The target was the AbiEi antitoxin C-terminal domain-containing protein from Candidatus Firestonebacteria.

Target sequence: MLKNEMNYILRNTATVFTIRELEMQLGMEKAGLLKRRLNYHVKTGDLYAPRRGVYSKDKKYDSFELAAKLYSPSYISFESVLSKEGVIFQRYPGIYIASYLRRTLEVDGREFNYRKLSEKILYNPSGVENTRGYAMAVKERAFLDMLYLNKRYQFDNIRGLDKEKLSALSALYQDSKLEKRLAEILGKKRGKEC

Starting nanobody (VHH) binder, numbered sequentially along the chain: QVQLVESGGGSVQPGESLRLSCQASGRIFIFAAMAWYRQAPGKQRELVARIFANGTTIYGDSAWGRFTISRDNTRNTVYLQMTSLNVEDTAVYYCNGVVLYGVDDDRSKDYWGRGTQVTVSS

In silico complex, binder last:
């Protein structure tokens, strides 16, 4: 029998749902009741569970959405964005995420790589979009996130990066070595220190 | 430290409208589910509306058809547009923010504002 939870899930544009998120969205006062209902739907094949406490409509869920929801606060960044946007040519089977913790785990045969950023960076909304139903860095933000963690990282194609946006975003890191490296990469020496 | 500051409350007559605003001063806003709750004297605090980080909204029974929640991530602000107000809407309105950590991490952080008074009287 389809319940309000199944109607909600099936009509939703999201592909991945956590138990805590669903409890809040459905206003369920008894936390254990919703979980039992969802697990029954998994047992009957009406839902899929990529792991404990996480549900999807089927096995074809969006893995970026899963990555963003397994641990939050977080956003997709680094190699995942850079490869998708053609800034680097190497393809990685895993997914790379900025978050409040450092963690590597595997779900459904895919590796999820969480890299820790400080609160001043992680929580800054500049260059992080939520239009896909989960948080993802724009290519300029992902470029700077990567450069912040590894000042010597080698990018393959920076032609598509917006130089004005890079300069504006770089300030959020408050890192003079990052600023210097960015200027070197762009072929422009900074005129003075600020 | 996260602070939520409500504004826009006041006294109005039945049938009138008010718009409440909640400004977040902390850095959690883009990951938080934001909400408005209210508490009338002698009653329990109740959910009026919630808006999730992805824009999904839910409304409590008291808000049905009359209230609209929205958020502006560039201003770290959540709004409650209230229309067709009646005396039963008289309450202190509280802004709430909730961050849920990972599926293996039972931590959650609720943030609450100090509230803004809405009074509807004829």
């Amino acid at each position: 029998m389809l319940k309000n939870e199944m109607n909600y899930i099936l009509r939703n544009t999201a592909t991945v749902f956590t138990i805590r998120e669903l409890e809040m969205q459905l206003g369920m006062e008894k936390a254990g009741l919703l979980k039992r209902r969802l697990n029954y739907h998994v047992k009957t094949g009406d839902l899929y569970a990529p792991r404990r406490g996480v549900y999807s409509k089927d096995k074809k869920y969006d893995s970026f959405e899963l990555a963003a929801k397994l641990y939050s606060p977080s956003y997709i960044s680094f190699e995942s964005v850079l490869s998708k946007e053609g800034v680097i040519f190497q393809r990685y089977p895993g997914i790379y995420i900025a978050s409040y913790l450092r963690r590597t785990l595997e779900v459904d045969g895919r590796e999820f790589n969480y890299r820790k950023l400080s609160e001043k960076i992680l929580y800054n909304p500049s260059g992080v979009e939520n239009t896909r139903g989960y948080a993802m860095a724009v290519k300029e933000r992902a470029f700077l996130d990567m450069l912040y963690l590894n000042k010597r990282y080698q990018f393959d194609n920076i032609r598509g990066l917006d130089k004005e946006k890079l300069s504006a975003l770089s300030a959020l890191y408050q890192d003079s070595k990052l600023e210097k490296r960015l200027a070197e990469i762009l072929g422009k020496k900074r005129g003075k220190e600020c | 430290q996260v602070q939520l500051v409500e504004s826009g409350g006041g006294s109005v007559q039945p049938g009138e409208s008010l718009r409440l605003s909640c400004q977040a001063s902390g850095r959690i806003f883009i990951f938080a589910a934001m909400a408005w709750y209210r508490q009338a004297p002698g009653k329990q605090r109740e959910l009026v509306a919630r808006i999730f980080a992805n824009g999904t909204t839910i409304y409590g029974d008291s808000a049905w058809g009359r209230f609209t929640i929205s958020r502006d991530n560039t201003r770290n602000t959540v709004y409650l547009q209230m229309t067709s107000l009646n005396v039963e809407d008289t309450a202190v309105y509280y802004c709430n923010g909730v961050v849920l950590y990972g599926v293996d991490d039972d931590r959650s952080k609720d943030y609450w504002g100090r509230g803004t008074q809405v009074t509807v009287s004829s």

All structures and binding outcomes here were computed, and none was measured.

The first mutant carried F to T at position 52, in CDR2, and predicted binding improved greatly. Binder F52 had rested against target M24 and Q25, whereas T52 touched only Q25. Target M24 now met binder A33 and accepted a backbone hydrogen bond from binder R50, and binder T56 reached target Y8. The smaller side chain probably let its neighbors settle closer, outweighing a lost salt bridge between binder D104 and target R51. This mutant became the incumbent.

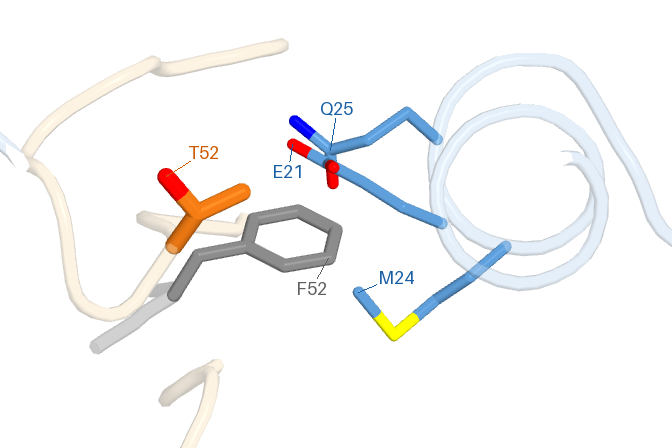
F to T at position 52 beside target E21, M24 and Q25, with the old side chain gray, the new one orange and target residues blue. Only one of the repeated predictions is pictured each time, with dashes for its possible hydrogen bonds; the text follows the consensus of the predictions, so the two can differ.

Changing T to K at position 52 severely hurt predicted binding. Threonine had fitted against target Q25, but the lysine mutant could not be placed reliably. Together with the phenylalanine result, this suggested that the site had little room for a large side chain. T52 stayed.

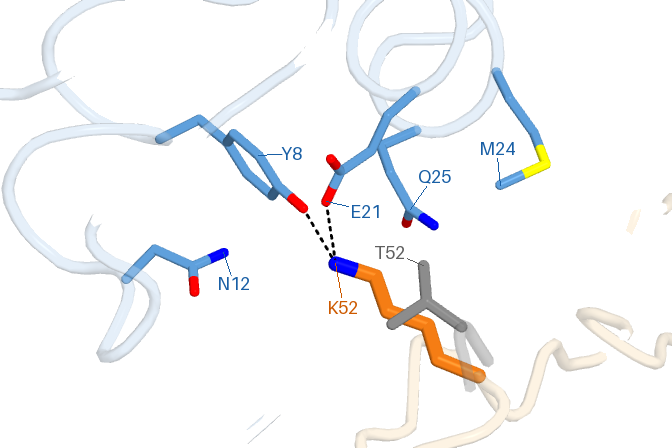
T to K at position 52, near target E21, M24 and Q25.

Against the target, I to V at position 30, T to A at position 56 and G to R at position 102 made for a far worse predicted binder, which was discarded. In the incumbent, I30 touched target P125, T56 hydrogen-bonded to target N12, and the G102 backbone bonded to target Y100. No dependable arrangement emerged for the mutant, and no single replacement could be blamed.

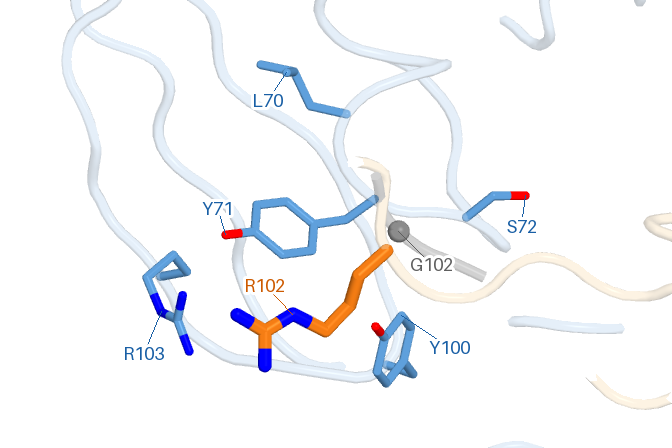
G to R at position 102, near target L70, Y71, S72 and Y100.

The CDR3 replacements Y to P at position 101, G to P at position 102 and D to S at position 105 reduced predicted affinity. All three original residues had engaged target Y100, and none of their successors did. The prolines lay against target R20 and Y71 instead, while S105 kept only a backbone bond to R20. Proline restricts the backbone and lacks an amide hydrogen, which may have reshaped the loop. The incumbent stood.

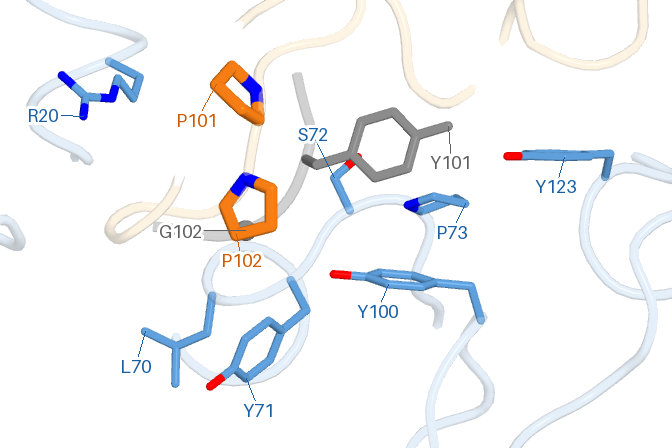
Y to P at position 101 and G to P at position 102, near target R20, Y71, P73 and Y100.

Calculations indicated that I to R at position 30, T to F at position 52 and V to I at position 103 strongly disfavored complex formation. Binder R30 added a hydrogen bond to the target Y123 backbone, and I103 extended to target R51 and V54. However, the binder shifted, and target M24 lost its contact with binder A33 and its bond to binder R50. This reversal of earlier gains cast suspicion on F52, without isolating it. Nothing was carried forward.

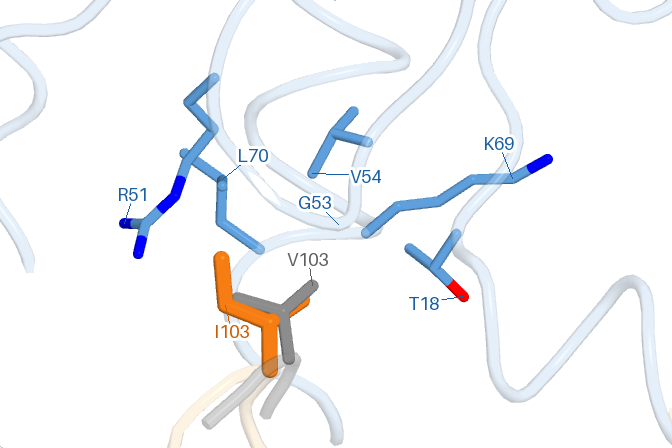
V to I at position 103, near target T18, R51, V54 and L70.

With T to V at position 56, I to Q at position 58 and G to E at position 102, the complex was expected to be much less stable. Valine lacked the hydroxyl that suited binder T56 to target N12, glutamine made the contact with target Q25 polar, and glutamate put a charge where glycine had bonded to target Y100. Any of these might have mattered, but the mutant's placement was too uncertain to tell, and it was dropped.

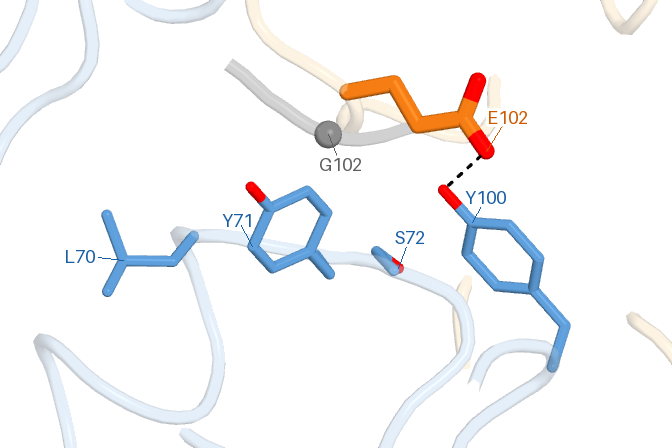
G to E at position 102, near target L70, Y71, S72 and Y100.

The next mutant combined F to L at position 31 with A to G at position 33, in CDR1, and predicted binding worsened sharply. Binder F31 had lain against target P73, S74 and Y123, and the A33 methyl group against target M24. Both replacements removed nonpolar surface, a plausible cost, although no trustworthy model of the complex confirmed it. The incumbent remained.

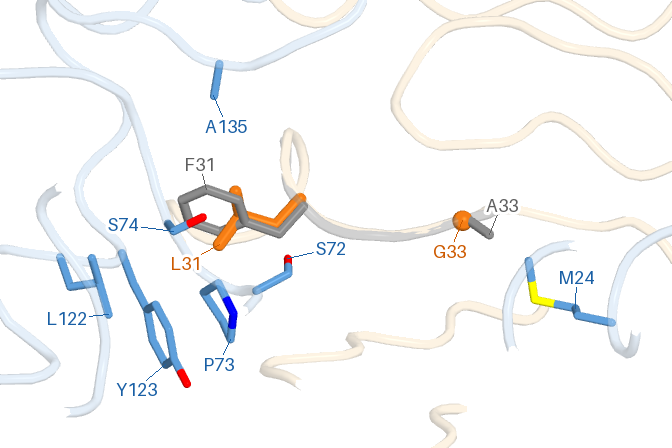
F to L at position 31 and A to G at position 33, overlaid on the incumbent's pose near target M24, P73 and Y123.

Changing A to E at position 33 and D to Q at position 105 badly hurt predicted binding, and neither was kept. Binder A33 had touched target M24, while D105 had hydrogen-bonded to target R20 and Y100. A larger, charged side chain may have suited the methionine poorly, but without a credible binding geometry this remained conjecture.

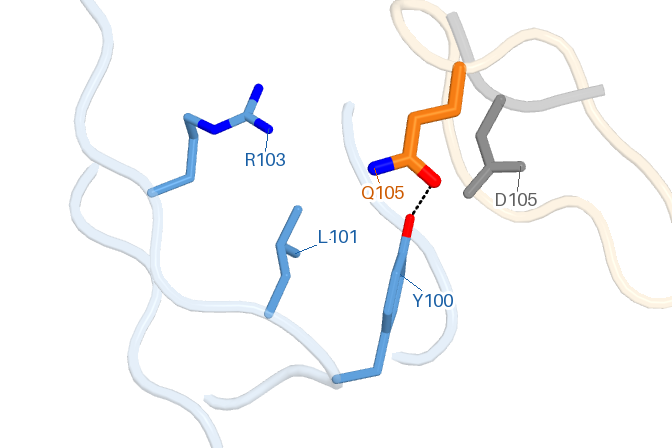
D to Q at position 105, near target Y100, L101 and R103.

Together, Y to N at position 101 and D to L at position 105 made for a worse predicted binder. Binder N101 traded ring packing on target P73 and Y100 for hydrogen bonds to Y100 and the target S72 backbone. Binder L105 leaned on target R20 but lost the aspartate's hydrogen bonds. New backbone bonds from binder G102 apparently did not compensate, as binder I28, A33 and T52 also lost contacts. The incumbent was retained.

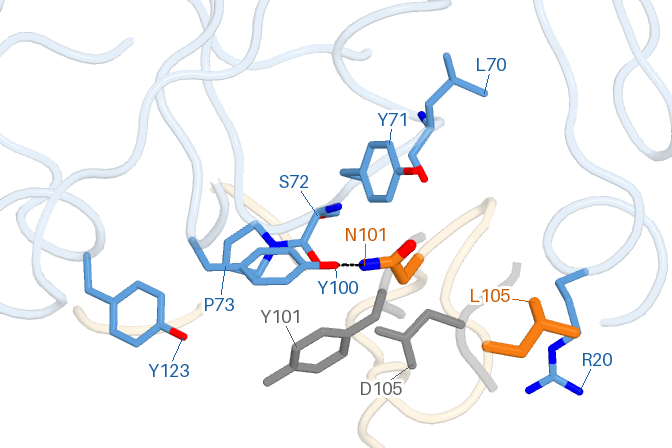
Y to N at position 101 and D to L at position 105, near target R20, S72, P73 and Y100.

The replacements R to F at position 50 and Y to K at position 101 greatly reduced predicted affinity and were set aside. Phenylalanine could not supply the bond from binder R50 to the target M24 backbone, and lysine offered no ring for target P73 and Y100. Either loss could have contributed, though the mutant yielded no reliable structure to inspect.

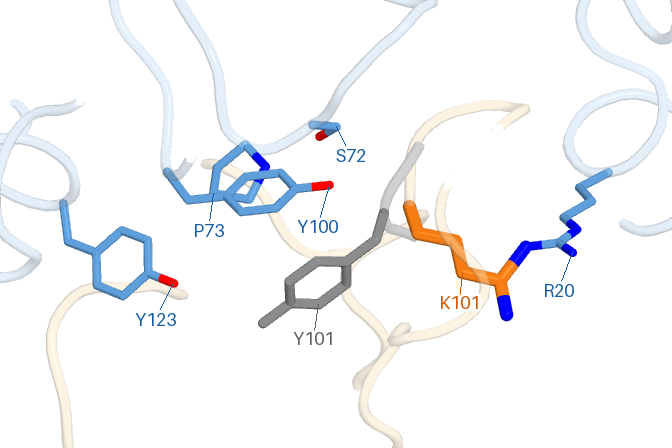
Y to K at position 101, near target R20, P73 and Y100.

In the calculations, R to T at position 27, V to Y at position 99 and G to I at position 102 strongly disfavored the complex. Binder T27 gained a bond to the target Y123 backbone, but binder I28 and F31 left that tyrosine. Position 99 lost target P73, and I102 lost the bond to target Y100, only grazing the surface. A branched residue may have distorted a turn that suited glycine. The incumbent stayed.

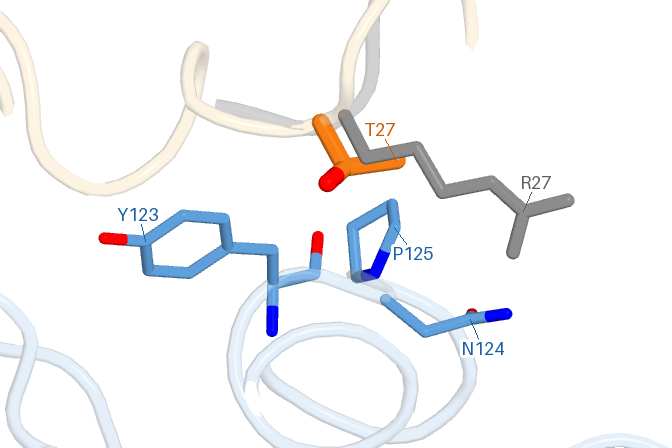
R to T at position 27, near target Y123, N124 and P125.

With F to S at position 31 and K to D at position 109, the complex was expected to be about as stable as before. Binder S31 kept target P73 but lost S74 and Y123, and D109 gave up the salt bridge to target E119. Neither the ring nor that bridge therefore seemed essential, hinting that G33 had been the costlier partner of L31 earlier. The incumbent was unchanged.

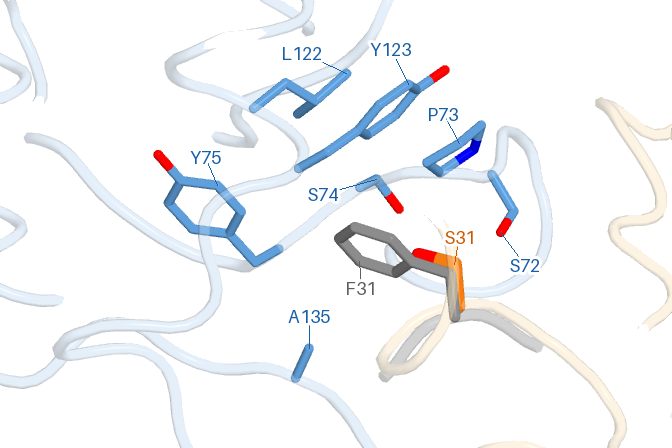
F to S at position 31, near target P73, S74 and Y123.

Another mutant carried only T to N at position 56, and predicted binding held about level. Binder N56 preserved the hydrogen bond to target N12 and added one to target E21, but no longer touched target Y8. The exchange appeared roughly even, and the incumbent kept T56.

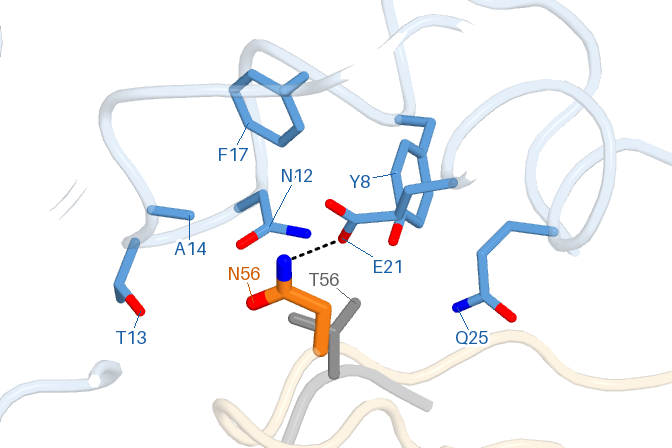
T to N at position 56, near target Y8, N12 and E21.

Changing N to F at position 54 along with T to N at position 56 helped predicted binding. Binder N54 had touched only target G133, whereas the ring also reached target K69, N130, Y134 and A135. Binder N56 again bonded to target N12. Because N56 alone had been neutral, the broader packing of F54 probably supplied the gain. This mutant became the incumbent.

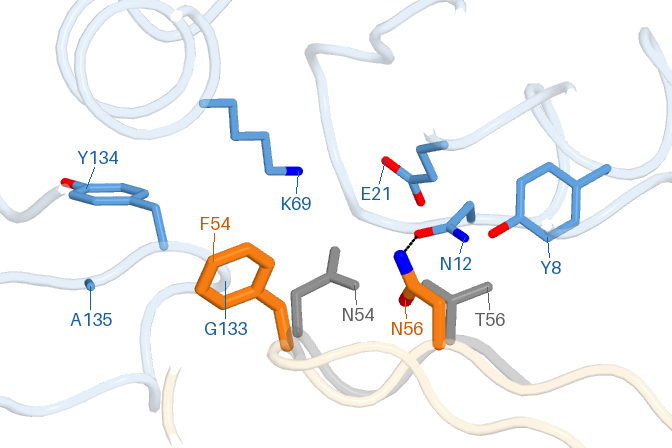
N to F at position 54 and T to N at position 56, near target N12, K69, G133, Y134 and A135.

Against the target, F to S at position 29, F to N at position 54 and S to K at position 108 made for a better predicted binder, and all were kept. Binder S29 met target N130, where F29 had made no lasting contact. Binder N54 exchanged the ring's packing for contact with target A14 and a hydrogen bond to target K69, while position 108 still only brushed target R20. The binder shifted, drawing its F31 off target P73 and S74 and bringing its R27 onto target S74 and Y75. The gain may have come from this repositioning, and could not be assigned to one replacement.

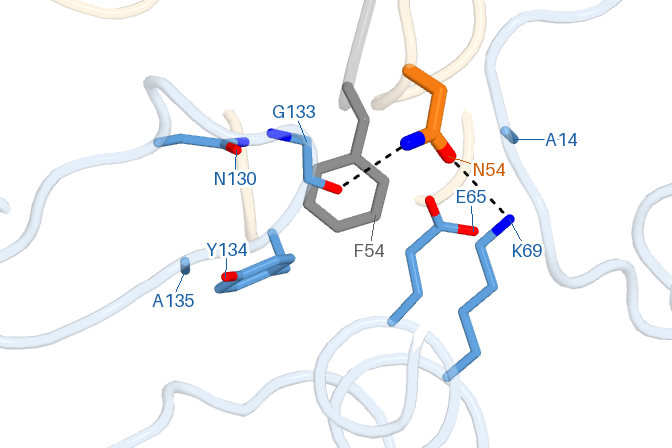
F to N at position 54, near target A14, K69, N130 and G133.

This mutant was the best overall, with a confidently modelled interface and far better predicted binding than the start. It carried F to S at position 29, F to T at position 52, T to N at position 56 and S to K at position 108.

Final sequence: QVQLVESGGGSVQPGESLRLSCQASGRISIFAAMAWYRQAPGKQRELVARITANGNTIYGDSAWGRFTISRDNTRNTVYLQMTSLNVEDTAVYYCNGVVLYGVDDDRKKDYWGRGTQVTVSS

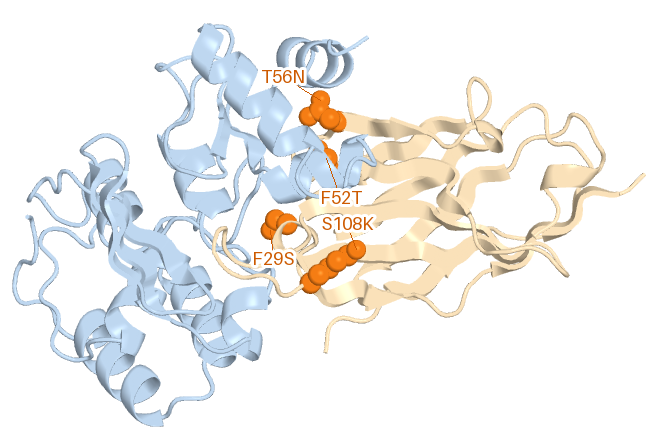
The final complex, with the target pale blue, the binder pale orange and side chains that differ from the start as orange spheres.

The predictions favored a close fit around target M24 and Q25, with a small threonine at binder position 52 supported by A33, R50 and I58. In CDR3 they favored nonpolar L100 and V103, aromatic Y101 against target P73 and Y100, glycine at 102 and aspartate at 105. Binder position 56 suited a small hydrogen-bonding partner for target N12, position 54 accepted a ring or an amide depending on the pose, and binder R27 and I30 covered the patch around target Y123.

The clearest thing to avoid was a large side chain at position 52. Every mutant altered at binder position 33, 101, 102 or 105 was also predicted to bind worse, although those replacements were only tested in combination. Additional local contacts often failed to help when contacts elsewhere were lost.